The target is a TonB C-terminal domain-containing protein from an unclassified Flavobacterium: MKTKLIPFLLFITLSCANCLAQSKSCDTIYDSKEIKAHYKKGELELNKFVIKQLLPIIGQCKENSSISSLFMYLTIDSKGKIIDVRFTRAKLSETCKAELKKELLTMKGWQPAILNNQPVCSIYLLPIHCLKRQ

The starting binder is a nanobody: QVQLQESGGGLVQPGGSLRLSCAASGDTSGIILMGWYRQSPGKQRELVATIDDDDSMDHVYSVKGRFTISRENAKNAWYLQMNSLKPEDTGVYYCHAINDYLQESWGQGTQVTVSS

Computed backbone of the complex, before any changes:
Amino acid sequence: MKTKLIPFLLFITLSCANCLAQSKSCDTIYDSKEIKAHYKKGELELNKFVIKQLLPIIGQCKENSSISSLFMYLTIDSKGKIIDVRFTRAKLSETCKAELKKELLTMKGWQPAILNNQPVCSIYLLPIHCLKRQ
Amino acid sequence: QVQLQESGGGLVQPGGSLRLSCAASGDTSGIILMGWYRQSPGKQRELVATIDDDDSMDHVYSVKGRFTISRENAKNAWYLQMNSLKPEDTGVYYCHAINDYLQESWGQGTQVTVSS
């Protein structure tokens, strides 16, 4: 029994090379107020990810300053992939930023912003309020 | 509330330069992100550049190397230096701010026209 299916599978693998070229799709970042980028499972599941995956990394950041809040700017491409992360409001070491960015860049389950019925690149602002007793 | 006022727009020849200014007033101590957007005729409003309260800057690819965002803390102002202007840079430029309650503020816009 000969392997006619193997040549067909090789054609499928060759088509995947074009997927890597699409990782650079954010030449334009839009102010989309029609449908914003969002986490598909909703805010509660996003918060669970923050608590379980991000807060432990923040807790290992050895800065002497008290971190009461941290804002992260997620660049979400037209395929719902996080392709960049920026940090503001908190003095984080570069090592801490790199670890947080690494965790966020592997995240799945984001939906892109929609503008004129097309998925577009946008920025999602993710606030993190570190625990402070009120 | 934060109030934003742009200035510095105008008519310029291709290859020329302009400097846009945004002055912020009101409760400016809470601003965490400042930026510039533009809207070209028949297009949607798009990001140009941002600067945060830690002076980290970002510029979109189409303007990188030509435009520079900066800010002046003492004046509650930020600026867009635009060099090597092209006709496709024509549009209304809006300054933009986000505070630590995630409220957005927008200026009224300033016209930039790049035409020979």

Residues are numbered sequentially along each chain, not by an antibody scheme. The site spans target strands carrying F71, Y73, R86, T88, L125 and P127, the adjoining R89, and a loop from T28 to D31. The nanobody's CDRs face the strands, while its framework lies along the loop. All structures and outcomes here are computed, not measured. Each trial is compared with the reference, the best design so far.

Trial 1 combines L33K, D58E and D100G, and is predicted to lose heavily on affinity. In the reference, binder L33 rests on target Y73, and binder D100 lies against target F71 while pairing with R89. The variant finds no reliable binding mode. A charge on the aromatic patch and a lost salt bridge are both plausible causes, but the swaps cannot be separated.

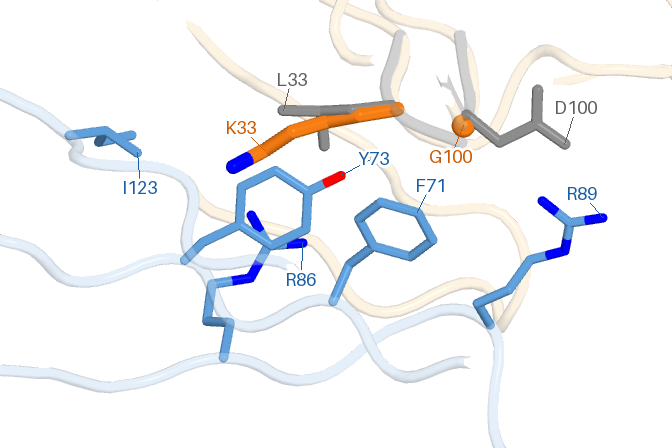
D100G and L33K near target F71, Y73 and R89, with the variant laid onto the earlier pose, old side chains gray, new ones orange and target residues blue. Throughout, dashed lines are the polar contacts of just the one model drawn; only those that persist from model to model count as bonds in the text.

With S56D in trial 2, the modelled complex is about as stable as before. The CDR2 aspartate keeps serine's backbone hydrogen bond to target R86 and adds a salt bridge to it. Binder R45 meanwhile loses its backbone bond to target D31, which may cancel the gain.

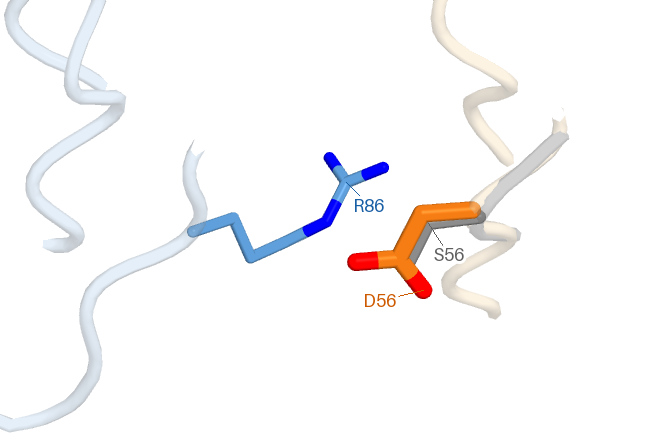
S56D beside target R86.

In trial 3, D52G is predicted to favor complex formation. This CDR2 swap trades a salt bridge with target R86 for glancing contact with Y73 and T88. Binder T50 also lets go of target R86, and binder I32 of target R89, but binder D53 gains a backbone hydrogen bond to target T88. Removing the side chain probably lets the loop settle against the strand. This becomes the reference.

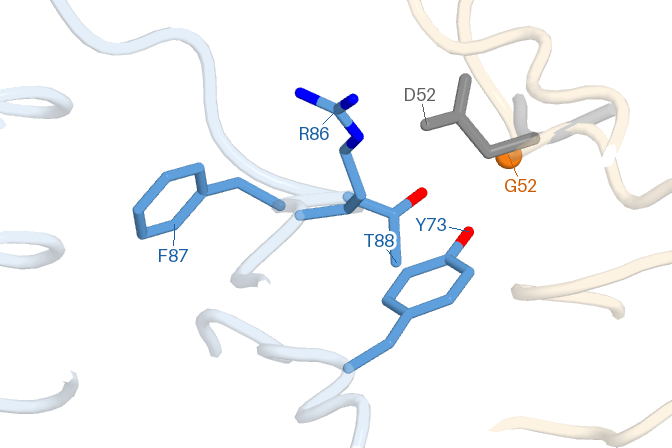
D52G among target Y73, R86, F87 and T88.

Trial 4 pairs S56D with D100E and wins on predicted affinity. Binder position 56, now without a steady partner, gains a salt bridge to target K97, as does binder D58, while binder H59 settles on target F87. In CDR3, E100 keeps the bridge to target R89 but leaves F71. The extra charge pairing may explain the gain, though neither swap is isolated. Both are carried forward.

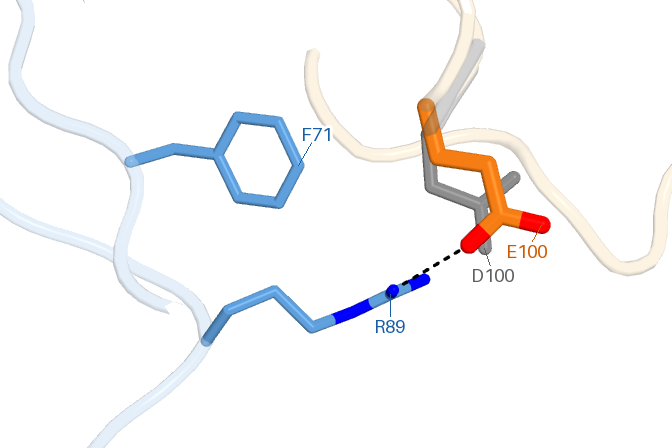
D100E beside target F71 and R89.

Given M57T in trial 5, the complex is expected to be about equally stable. Neither side chain at this CDR2 position holds a steady target contact. Binder D58 and H59 lose their respective contacts with target K97 and F87, at little apparent cost.

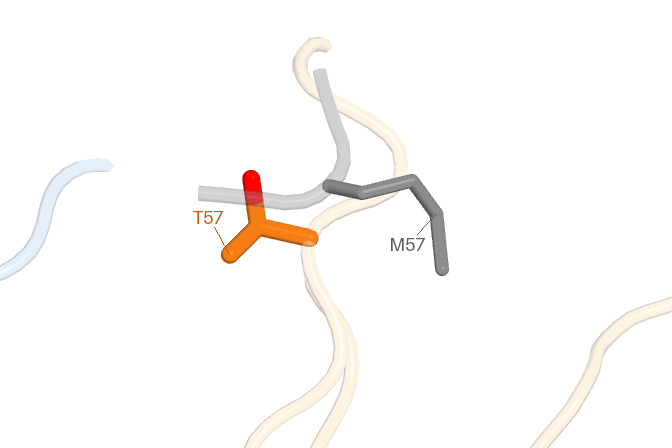
M57T, with no target residue close enough to be drawn.

Trial 6 brings I31E, D53Q and L102W, which together strongly disfavor the modelled complex. Binder I31 only grazes target R89, but D53 hydrogen-bonds to target T88 and pairs with R89, and binder L102 covers target L125 and P127. No dependable pose emerges. Neutralizing the aspartate or crowding the patch with tryptophan could each be responsible.

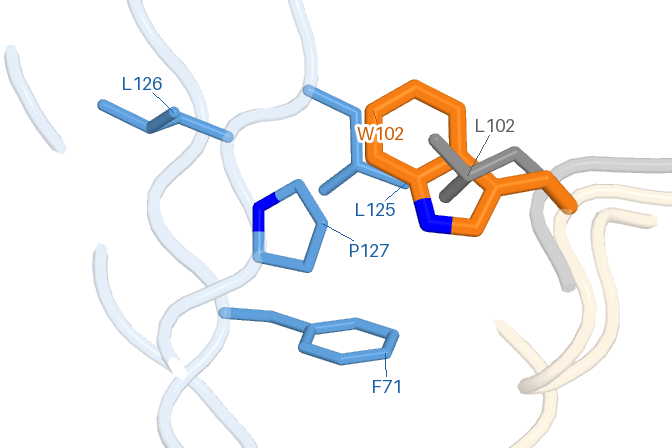
L102W beside target F71, L125, L126 and P127.

In trial 7, G30S, G52A and N99T lose on computed affinity. Binder S30 and A52 touch the target as lightly as the glycines did, and position 99 still has no steady partner. Binder S29 gains a backbone bond to target R89, but salt bridges disappear from binder D56 and D58 to target K97, and from binder E104 to target K36. Those losses may matter, but cannot be traced to one swap.

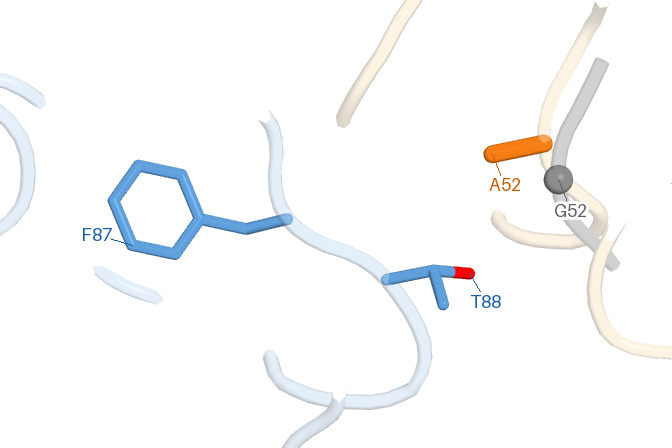
G52A beside target F87 and T88.

With E104D in trial 8, predicted stability is essentially unchanged. The shorter CDR3 acid gives up the salt bridge to target K36 and stays near the like-charged target D31. That bridge seems to contribute little.

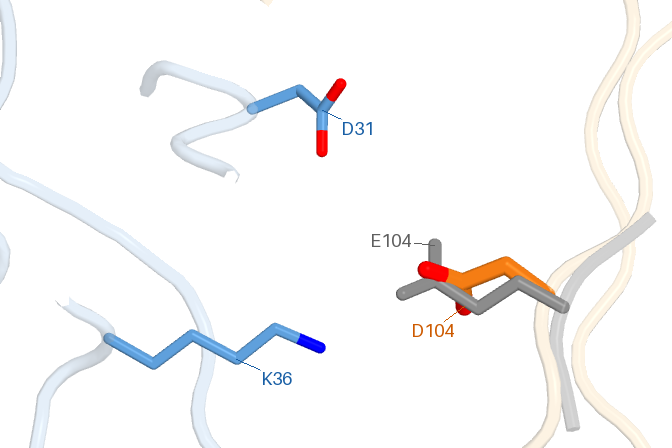
E104D near target D31 and K36.

Trial 9 joins H59P and L102F, and the pair is predicted to disfavor binding. Binder position 59 exchanges packing on target F87 and T88 for a backbone bond to R86. Binder V60 now meets target R86, while binder D58 loses target K97. The phenylalanine adds target F71 to leucine's contacts with L125 and P127. Proline may distort CDR2, or the ring may fit poorly; the contacts do not settle it.

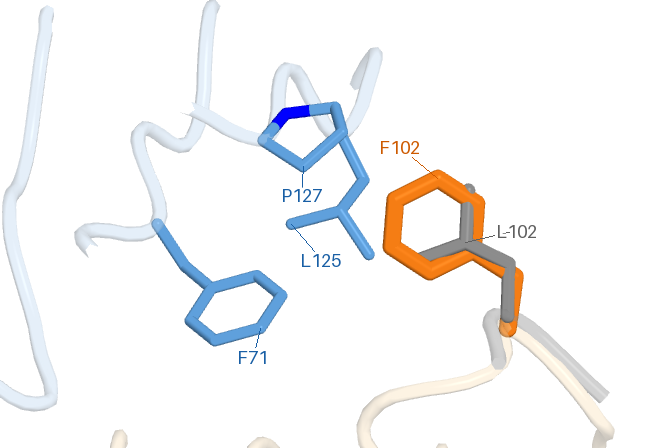
L102F against target F71, L125 and P127.

When trial 10 restores aspartate with G52D, the modelled complex is much less stable. The side chain presses on target T88 without recovering its bridge to R86. Binder T50 and D56 hydrogen-bond to target R86, but binder H59 leaves target F87, and binder D58 trades target K97 for an unfavorable approach to D84. Together with trial 3, this suggests the spot is poorly suited to a carboxylate.

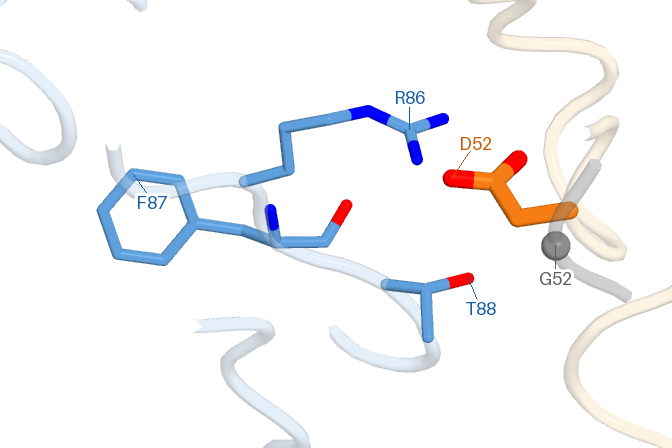
G52D beside target R86, F87 and T88.

In trial 11, M57T, D58A and I98V are predicted to favor complex formation. The pose shifts. Binder T57 makes a backbone bond to target R86, and binder A58 nestles against target L20 and R86, abandoning aspartate's bridge to K97. In CDR3, V98 packs on target L125, which isoleucine only brushed. Binder D56 switches from target K97 to R86, and binder T50 bonds to target Y73, while binder I32 and H59 leave target L125 and F87, respectively. M57T alone was neutral, so the gain probably needs one or both smaller nonpolar side chains. All three swaps enter the reference.

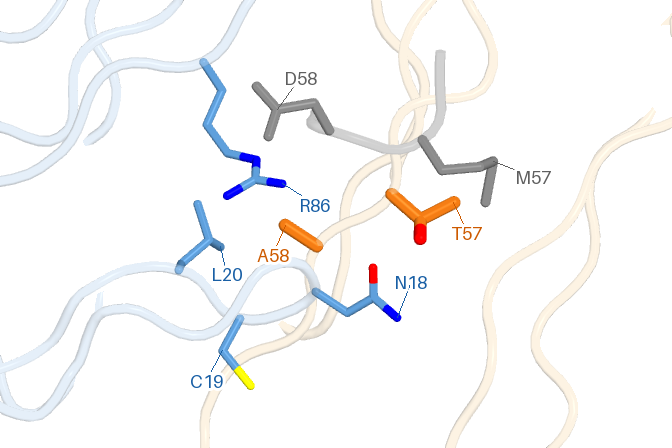
D58A and M57T near target N18, C19, L20 and R86, with the old binder laid onto the new pose.

Trial 12 combines I32K and E100Q, and loses badly on predicted affinity. In the reference, binder I32 packs against target F71 and T88, while binder E100 touches target F71 and pairs with R89. The variant cannot be placed with confidence. It puts a positive charge near that arginine and removes a negative one, and either could hurt.

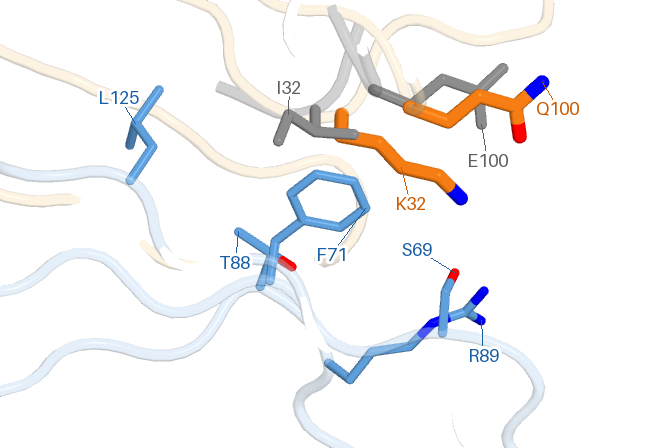
I32K and E100Q near target F71, T88 and R89.

With L33E and D56I in trial 13, the complex is expected to be far less stable. Binder L33 had covered target Y73, and binder D56 had paired with target R86; now no convincing pose is found. Serine was workable at 56 earlier, and both charged replacements of L33 accompany a collapse. That casts suspicion on position 33, although it is never changed alone.

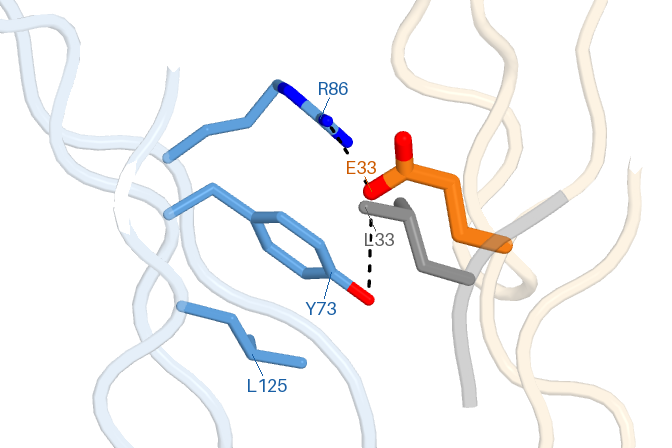
L33E near target Y73, R86 and L125.

In trial 14, L102M leaves predicted complex formation about the same. Methionine covers target F71, L125 and P127 just as leucine does, presumably because it is similarly sized, nonpolar and flexible.

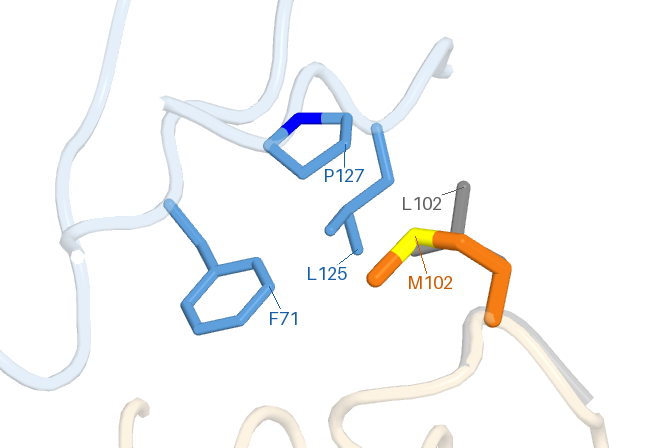
L102M against target F71, L125 and P127.

Trial 15 tests T28I, G52A and L102M, and roughly ties on computed affinity. Binder position 28 stays clear of the target, A52 packs on target T88, and M102 keeps the same hydrophobic partners. Binder T50 loses its bond to target Y73. A methyl group at 52 thus seems tolerable in this setting.

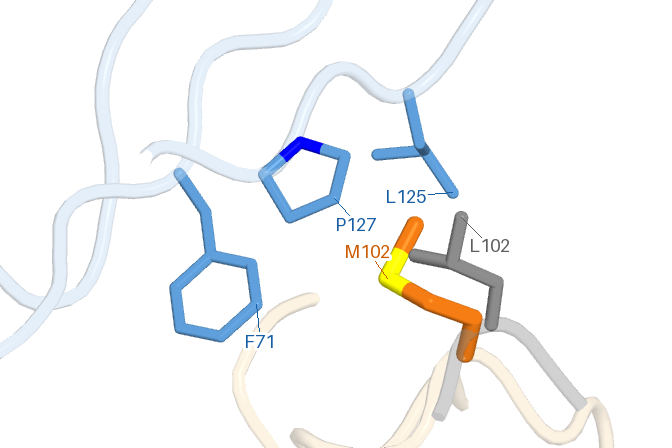
L102M beside target F71, L125 and P127 in the triple variant.

With G30S in trial 16, the modelled complex is about as stable as the reference. Serine, like glycine, only skims target R89 from CDR1, so it has little to add or disturb.

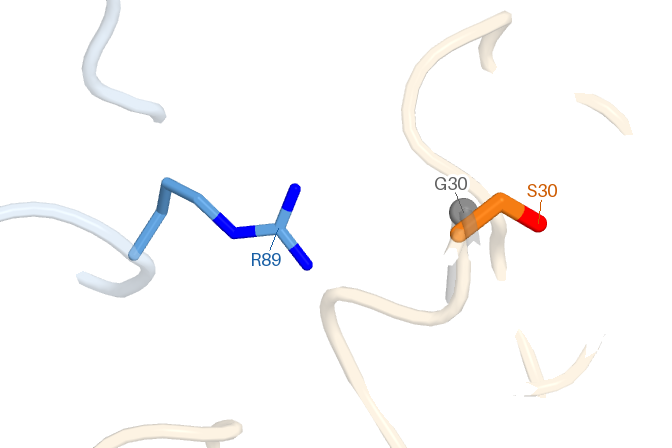
G30S near target R89.

The best design is the one from trial 11, carrying D52G, S56D, M57T, D58A, I98V and D100E. It has a confidently modelled interface and is predicted to bind far better than the start.

Its sequence is: QVQLQESGGGLVQPGGSLRLSCAASGDTSGIILMGWYRQSPGKQRELVATIGDDDDTAHVYSVKGRFTISRENAKNAWYLQMNSLKPEDTGVYYCHAVNEYLQESWGQGTQVTVSS

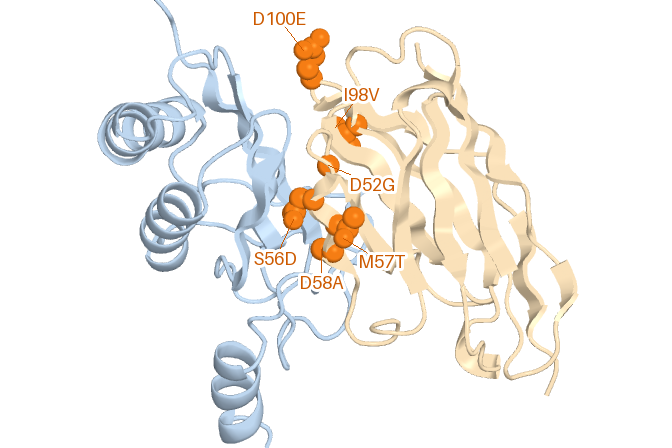
The whole final complex, target pale blue and binder pale orange, with side chains that differ from the start as orange spheres.

For this target, the predictions favor a nonpolar center bordered by acids. Binder I32, L33, V98 and leucine or methionine at 102 cover target F71, Y73, L125 and P127. Binder D53 and E100 pair with target R89, and binder D56 with target R86. CDR2 does best with small residues, glycine or perhaps alanine at 52 and, within the winning combination, alanine at 58, while its backbone bonds to target R86, T88, N18 and L20. Binder framework residues 44 to 47, Y37 and W106 hold the target's T28 to D31 loop, though none is varied here. Binder positions 28, 30 and 104 look tolerant of the swaps tried.

The clearest thing the predictions disfavor is aspartate at binder position 52. On evidence from combined swaps only, they also argue against charges at 32 or 33, neutralizing 53 or 100, proline at 59 and aromatics at 102. An added salt bridge is no guarantee of better predicted binding; how the loops fit against the target seems to matter more.